Replacements in a minibinder against a DUF1330 domain-containing protein

The target is a DUF1330 domain-containing protein from Rhodobacterales.

Target sequence, possibly one domain of the protein: MTAYAVVTLNVTDPDMMARYREAAGPAMEKHGVTALHVSPAPKQIEGDGPVPQIIVLLTFPSREAAEAWNTDPEIADVRAMRQNAGESNIFLL

Starting binder sequence: SKSFKEILKEVKKVEDPDAFEKILIAIKPALTVKKLPLSDALYGIAVFNLMLKKLKEAKDPDFDEYIEAFEKLKEEHAKDFQEALLSQ

This is the structural model for those sequences.
Amino acid sequence: MTAYAVVTLNVTDPDMMARYREAAGPAMEKHGVTALHVSPAPKQIEGDGPVPQIIVLLTFPSREAAEAWNTDPEIADVRAMRQNAGESNIFLL
Amino acid sequence: SKSFKEILKEVKKVEDPDAFEKILIAIKPALTVKKLPLSDALYGIAVFNLMLKKLKEAKDPDFDEYIEAFEKLKEEHAKDFQEALLSQ
Repeated sequence: MTAYAVVTLNVTDPDMMARYREAAGPAMEKHGVTALHVSPAPKQIEGDGPVPQIIVLLTFPSREAAEAWNTDPEIADVRAMRQNAGESNIFLL
Repeated sequence: SKSFKEILKEVKKVEDPDAFEKILIAIKPALTVKKLPLSDALYGIAVFNLMLKKLKEAKDPDFDEYIEAFEKLKEEHAKDFQEALLSQ
């Protein structure tokens, strides 16, 4: 069963984020991860809480694939680049 | 014309209202670039968010026109940034 995740990003180091994105393609391909939608300009239509700079909708072939992607030691350096480039939150739905 | 990276450095230095108009003038030519490279797109997103943050934190009604202008430009060009974020 296809699984979905929501990513929120607040970028503090654009150069590091670009380097992450260059490395992220192969890592996503390895686990069948697809970006369904990327918003560089999320619009808050209700509430007054903080608005992320970027929101991403991801799909995975399964929840197991999402777990494997998040824990794969072969791409740990790629995950570290993202974590150092800004504030990243990923919510598996 | 100035790159989004150069404009971001100027936004970080912004202290007064005259600087807001200078940023608005500088950003428009940078927004005309087609097939925006990924790092330039990330710098552009940073420019809009930092500029809007500074304008909103000032809590000065005289800045409402600048807030509206930057939000309109951000929305009008969101697709260009989205395409850069999805490319390669």

All structures and outcomes here are computed rather than measured, and real binding may differ.

1. Good or bad for predicted binding: Y43->L, in helix 3 of the starting binder? Result: Bad, by a wide margin. Binder Y43 rests against target P14 and D15 and forms a hydrogen bond with D15. With leucine there, no reliable bound arrangement emerges. Leucine is hydrophobic but has neither the flat ring nor the hydroxyl, so either loss could be responsible. The starting design remains the best design so far.

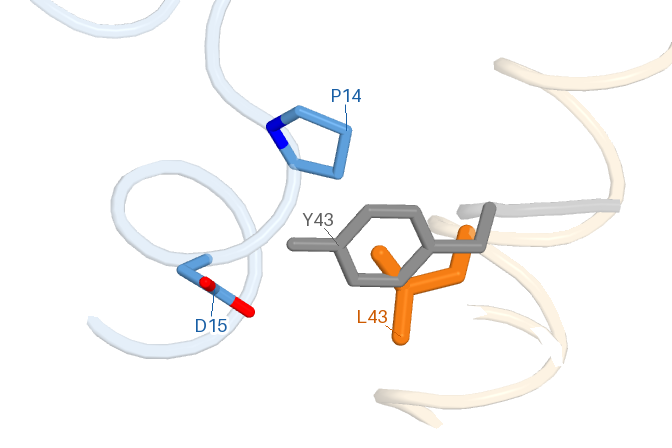
Y43->L beside target P14 and D15, with the old side chain in gray, the new one in orange and the target's residues in blue. Here and below, any dashes link polar atoms that lie close in one sampled model; the description keeps to bonds found in a majority of the models.

2. Does Y43->D + I45->W, both in helix 3, reduce the binder's predicted affinity for the target? Result: Yes, it reduces it sharply. Beforehand, binder Y43 meets target P14 and D15, and binder I45 lies against target P40 and I54. Afterwards, the binder's placement is uncertain. Aspartate may repel target D15, and tryptophan may be too bulky, but this step cannot separate their effects. Neither is kept.

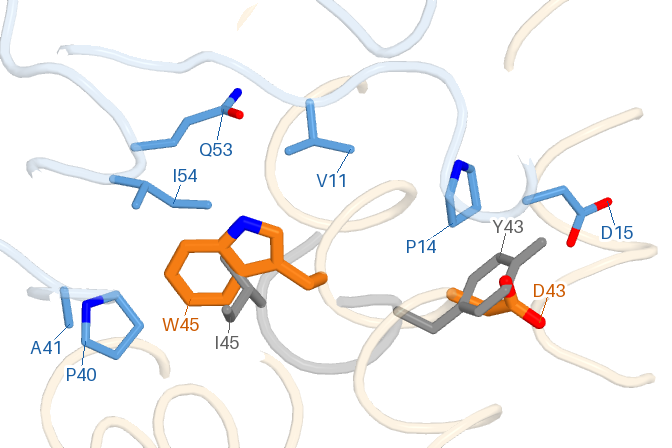
Y43->D + I45->W, with target V11, P14, D15, P40, A41, Q53 and I54.

3. Answer with up, down, or flat: how does L85->I, in helix 4, affect modelled binding? Result: Up. Binder L85 touches target V38 and P40, and its backbone hydrogen-bonds to target R21. Isoleucine keeps V38 and the backbone bond but gives up P40, while binder I45 gains contact with target Q53. A side chain that branches closer to the backbone may let the helices settle more comfortably on the target. L85->I is carried forward.

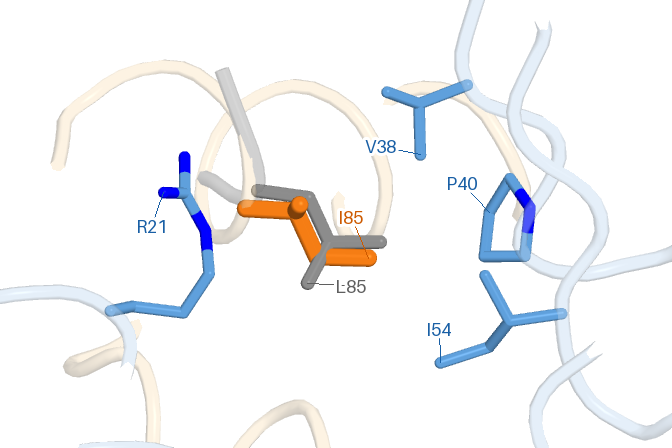
L85->I, with target R21, V38, P40 and I54.

4. Is Q82->V, in helix 4, expected to make this a better binder? Result: No, a much worse one. Binder Q82 hydrogen-bonds to the backbone of target V38 and leans on target P40, whereas the valine variant cannot be placed with confidence. Valine is shorter and has no polar side-chain group, which suggests that glutamine's reach and amide help to locate this helix on the target's strand. Q82 stays.

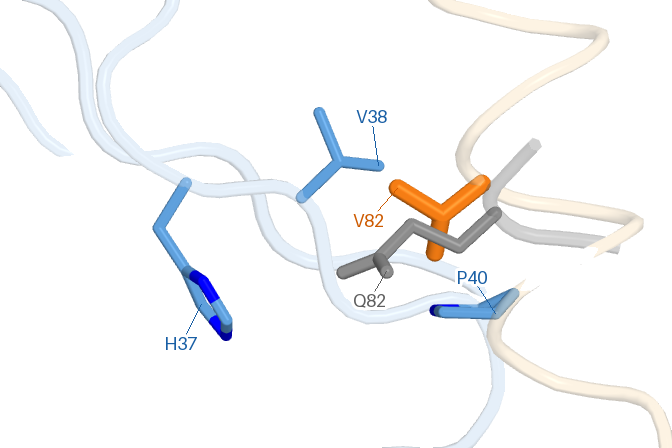
Q82->V, with target H37, V38 and P40.

5. Does Y43->M, in helix 3, do anything to predicted binding at all? Result: Yes, it weakens it greatly. Tyrosine's contacts with target P14 and D15 give way to a complex too uncertain to interpret. Methionine is long and flexible, but it is no substitute for a hydroxyl donating a hydrogen bond to D15. As with leucine, hydrophobic bulk alone seems insufficient here, and the replacement is dropped.

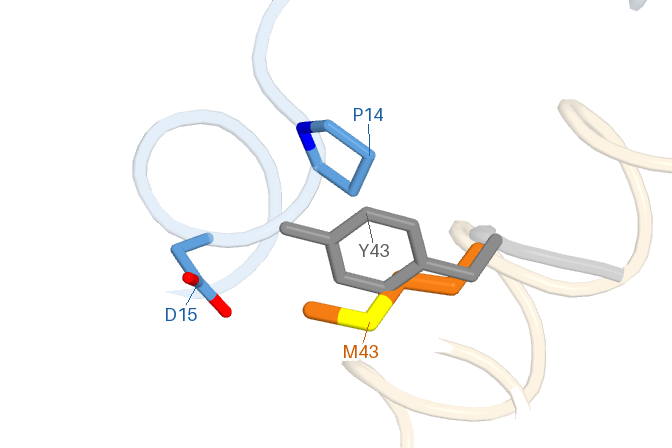
Y43->M, with target P14 and D15.

6. Give a verdict on Y43->N, at the same helix 3 position: tighter, looser, or the same predicted binding? Result: Looser. Asparagine still touches target P14 and hydrogen-bonds to D15, but lacks tyrosine's packing against D15. Elsewhere, binder S39 gains a hydrogen bond to D15, and binder I45 parts from target Q53. The setback is smaller than with leucine or methionine, suggesting that the hydrogen bond does part of tyrosine's work and the ring adds to it. Y43 is retained.

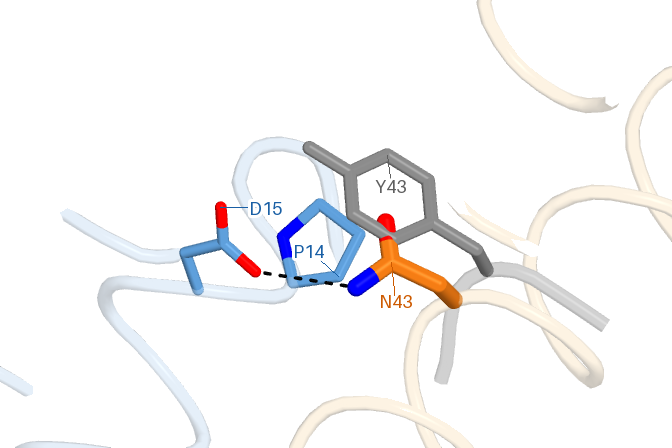
Y43->N, with target P14 and D15.

7. Good or bad for computed binding: K74->E, in helix 4? Result: Very bad. Binder K74 lies against target A41, in a loop, and the glutamate variant has no dependable position on the target. The replacement shortens the side chain and reverses its charge. Since the lysine shows no salt bridge to the target, its modest contact does not explain so large a loss. K74 stays.

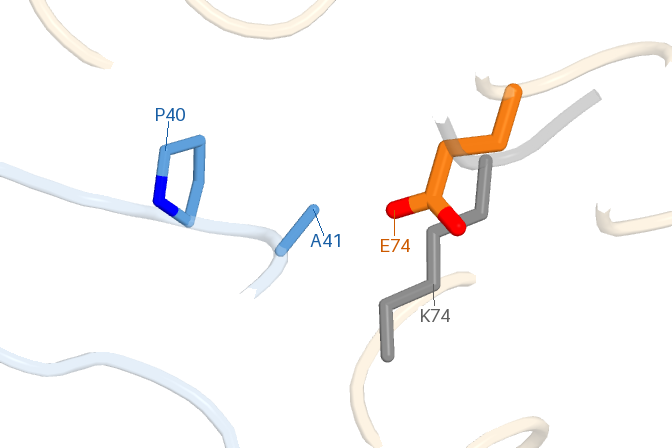
K74->E laid onto the earlier design's pose, with target P40 and A41.

8. Does S39->W, in helix 3, reduce the binder's expected affinity? Result: Yes, it reduces it severely. Binder S39 only grazes target P14, D15 and A18, yet with tryptophan there is no convincing model of the complex. The likely reason is crowding: serine fits close to the target's helix, where a large double ring may hold the two surfaces apart. The best design so far keeps its serine.

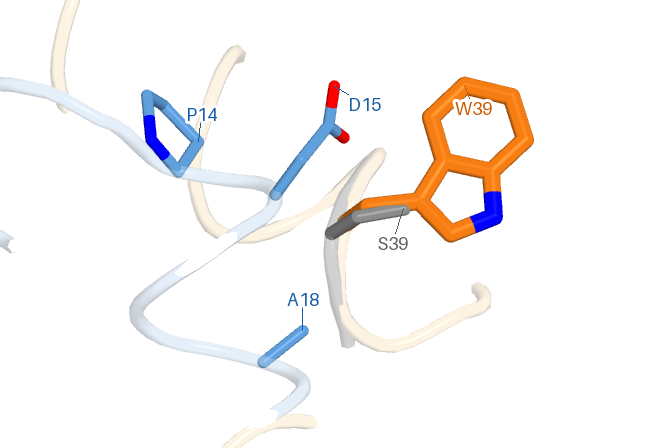
S39->W superimposed on the earlier design's pose, with target P14, D15 and A18.

9. Up, down, or flat: how does L38->M, in helix 3, affect predicted binding? Result: Down. Binder L38 sits against both A18 and R21 of the target. Methionine keeps only R21, and binder I45 also loses touch with target Q53. Both side chains are hydrophobic, so the difference probably lies in shape, with branched leucine covering the small alanine better than a slender, flexible chain does. The replacement is set aside.

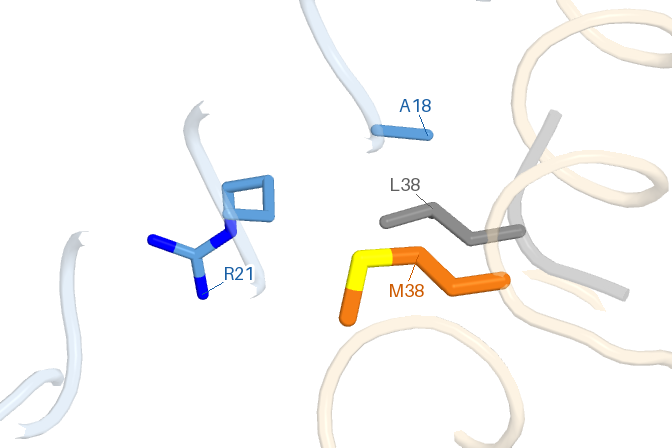
L38->M, with target A18 and R21.

10. Does K5->N, in helix 1, make this a better binder in the predictions? Result: No, a far worse one. Binder K5 forms a salt bridge with target D15, and the asparagine variant finds no well-defined way to sit on the target. Asparagine is neutral and shorter, so the loss of a long, positive side chain near D15 is a plausible cause. K5 is kept.

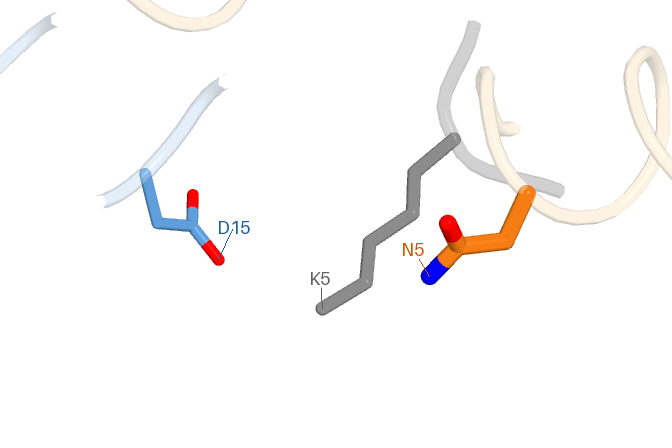
K5->N laid onto the earlier design's pose, with target D15.

11. Does L38->D + N49->S, both in helix 3, do anything to modelled binding? Result: Yes, it weakens it. Binder D38 trades leucine's packing against target A18 and R21 for a salt bridge with R21, while S49 touches target Q53 as N49 does. Binder S39 and A78 also gain contact with target D15 and P40, respectively, and binder K74 hydrogen-bonds to the backbone of target P42. These gains may fail to repay the lost hydrophobic cover, though neither replacement can be blamed alone. Both are dropped.

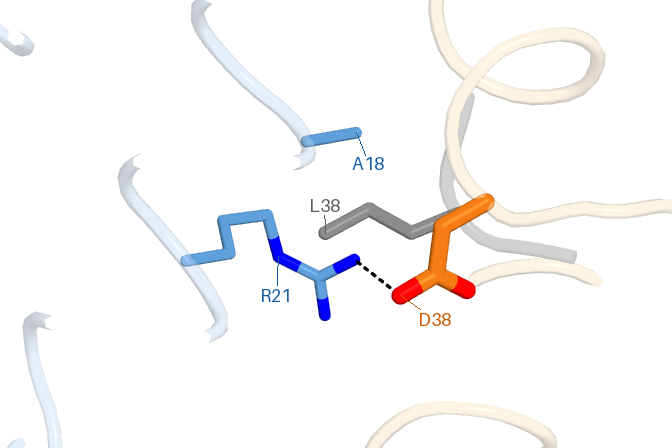
L38->D, with target A18 and R21.

12. Give a verdict on I45->F, in helix 3: is binding predicted to be tighter, looser, or the same? Result: Much looser. In the best design so far, binder I45 nestles among target P40, Q53 and I54. With phenylalanine, the bound arrangement becomes unreliable. The position is still hydrophobic, so the trouble is probably a rigid ring too large for the available space. I45 stays.

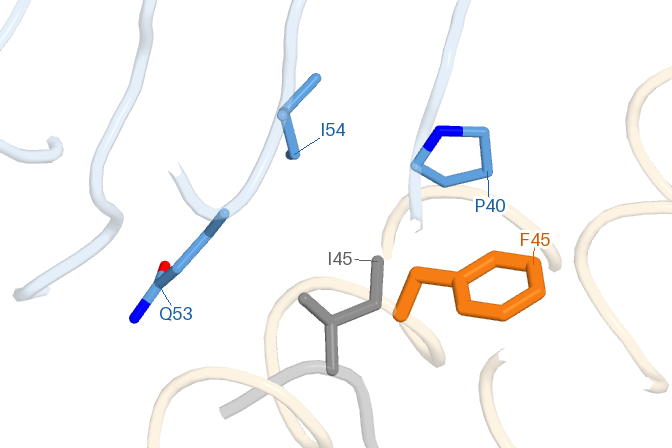
I45->F, with target P40, Q53 and I54.

13. Good or bad for predicted binding: I45->E + Q82->K, in helices 3 and 4? Result: Bad, and markedly so. Binder I45 meets target P40, Q53 and I54, while binder Q82 touches P40 and bonds to the backbone of target V38. The variant yields no trustworthy complex to compare. Glutamate may bury a charge on a largely nonpolar patch, and lysine may be a poor stand-in for the amide, but their shares of the loss are unknown. Neither is carried forward.

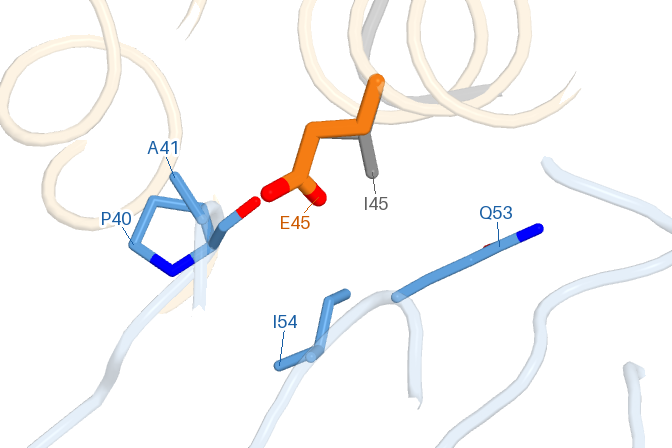
I45->E superimposed on the earlier design's pose, with target P40, A41, Q53 and I54.

14. Does I45->M, in helix 3, reduce the binder's computed affinity? Result: Yes, it reduces it greatly. Isoleucine's seat against target P40, Q53 and I54 gives way to an uncertain placement, even though methionine is nonpolar and similar in volume. Taken with phenylalanine, this suggests that the site depends on isoleucine's compact, branched shape as well as its hydrophobicity. I45 is again retained.

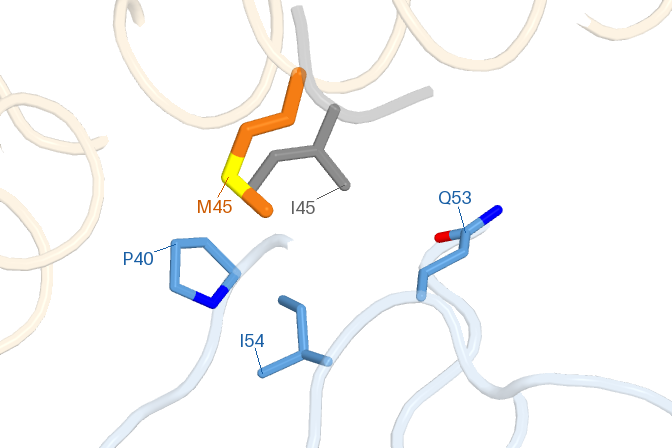
I45->M, with target P40, Q53 and I54.

15. Answer with up, down, or flat: how does A46->V, in helix 3, affect expected binding? Result: Up. Binder A46 merely brushes target Q53, whereas valine reaches V11 on a target strand. Binder S39 also gains a hydrogen bond to target D15. Binder I45 loses its contact with Q53, so that contact appears dispensable. Valine probably helps by filling spare room with nonpolar surface. A46->V joins L85->I in the best design so far.

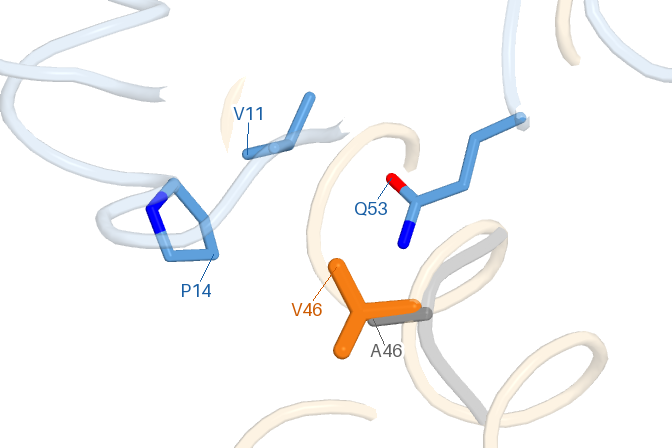
A46->V, with target V11, P14 and Q53.

16. Is L42->F + V47->A, both in helix 3, predicted to make this a better binder? Result: Yes, it is. Binder F42 keeps leucine's contacts with target P14, M17 and A18 and extends to target I54. Binder position 47 has no consistent contact with the target before or after. The gain comes despite target D15 losing its salt bridge with binder K5 and its hydrogen bond with binder S39. A ring spanning the target's helix and strand is a plausible explanation, but neither replacement is tested alone. Both are carried forward.

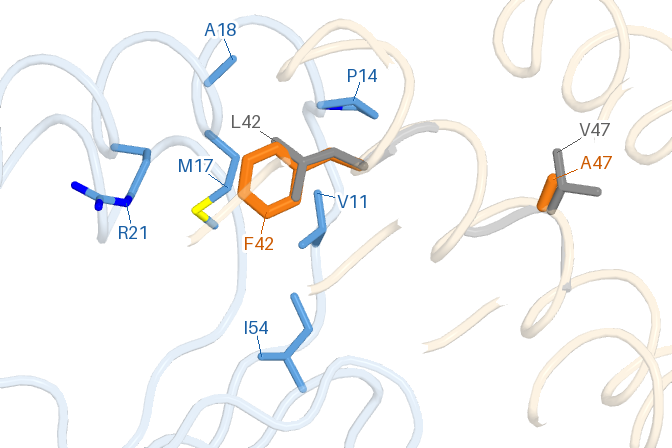
L42->F + V47->A, with target V11, P14, M17, A18, R21 and I54.

17. With helix 3 now carrying F42, V46 and A47, does Y43->L do anything to predicted binding? Result: Yes, it weakens it drastically. In the best design so far, binder Y43 still lies against target P14 and D15 and hydrogen-bonds to D15. Leucine leaves the binder's position unresolved, as in step 1. The added packing nearby apparently cannot make up for tyrosine's ring and hydroxyl, and Y43 stays.

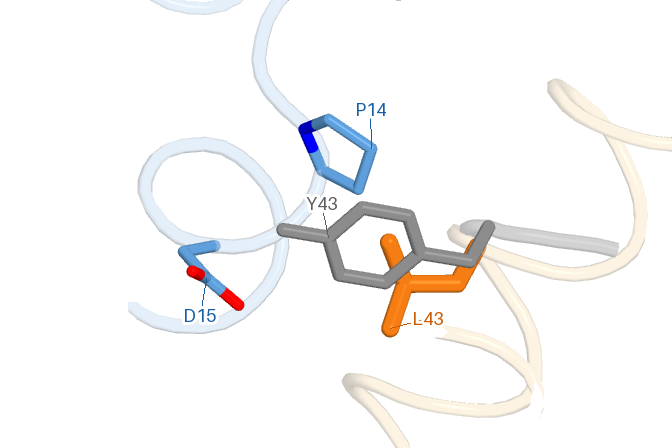
Y43->L, with target P14 and D15.

18. Give a verdict on E57->D, further along helix 3: tighter, looser, or the same modelled binding? Result: About the same. Neither glutamate nor aspartate makes a lasting contact with the target from this position. Shortening the side chain while keeping its negative charge presumably changes little that the target encounters. The replacement is not adopted.

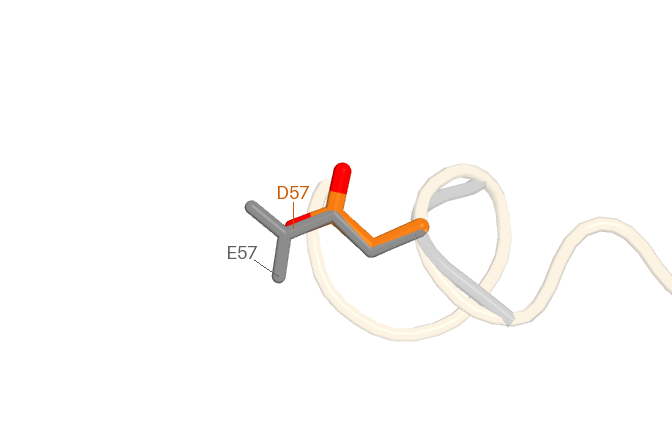
E57->D, with no target residue near enough to be drawn.

19. Good or bad for predicted binding: Y43->M, this time in the helix 3 that carries F42, V46 and A47? Result: Very bad. Methionine keeps tyrosine's contact with target P14 but loses both the packing and the hydrogen bond with target D15. Binder F42 gains contact with target R21, which does not rescue the variant. This supports the inference that position 43 needs to engage D15 as well as P14. The replacement is dropped.

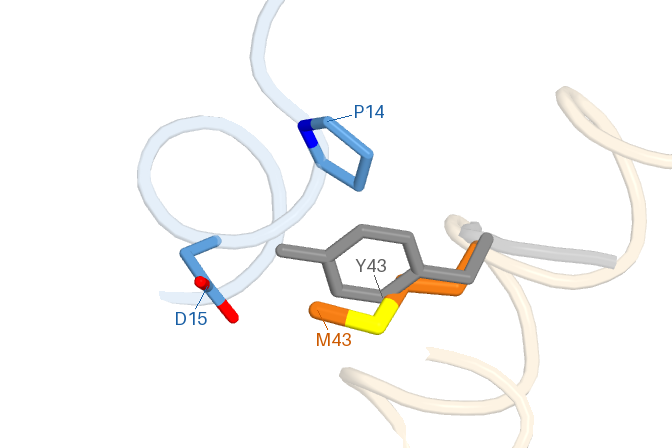
Y43->M, with target P14 and D15.

The best design overall comes from step 16 and carries L42->F + A46->V + V47->A + L85->I. It is predicted to bind far better than the starting design, and its interface is modelled with confidence.

Final binder sequence: SKSFKEILKEVKKVEDPDAFEKILIAIKPALTVKKLPLSDAFYGIVAFNLMLKKLKEAKDPDFDEYIEAFEKLKEEHAKDFQEAILSQ

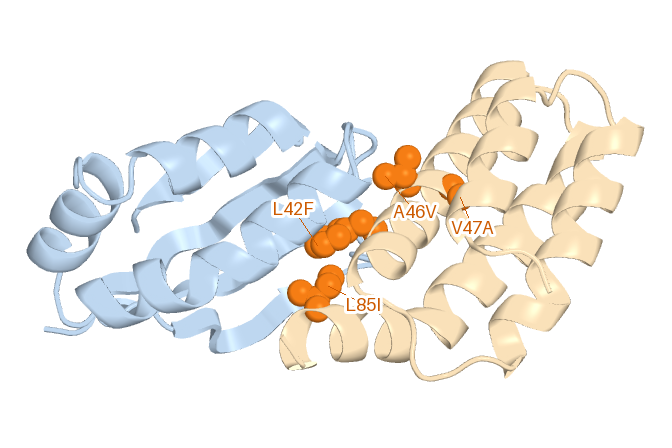
The whole final complex, with the target in pale blue, the binder in pale orange and the side chains that differ from the start as orange spheres.

Against this target, the predictions favor closely fitted hydrophobic side chains on binder helices 3 and 4, supported by well-placed hydrogen bonds. Facing the target's helix, they favor leucine at binder position 38, against target A18 and R21, and tyrosine at 43, which both covers target P14 and D15 and bonds to D15. Position 42 suits a large hydrophobic side chain over target P14, M17 and A18. Phenylalanine there also reaches target I54, though its benefit is seen only together with V47->A. Compact, branched side chains are preferred at binder I45, against target P40 and I54, at V46, against target V11, and at I85, against target V38.

Glutamine is favored at binder position 82, where it bonds to the backbone of target V38. Binder N49, F81, L86 and Q88 complete the interface at target Q53, P40, V38 and R21, respectively, though no step isolates their preferences. The predictions also favor keeping binder K74, beside target A41, and binder K5, even though its salt bridge is absent from the final complex.

They disfavor swapping binder Y43 for a nonpolar chain or a short polar one, putting great bulk at position 39, shortening Q82 to valine, and reversing the charge at 74. Acidic residues at 38 and 45 also fare poorly, although each is tried only in a pair. Even hydrophobic substitutes lower predicted binding, as methionine does at 38 and methionine or phenylalanine at 45, so shape appears to matter alongside chemistry.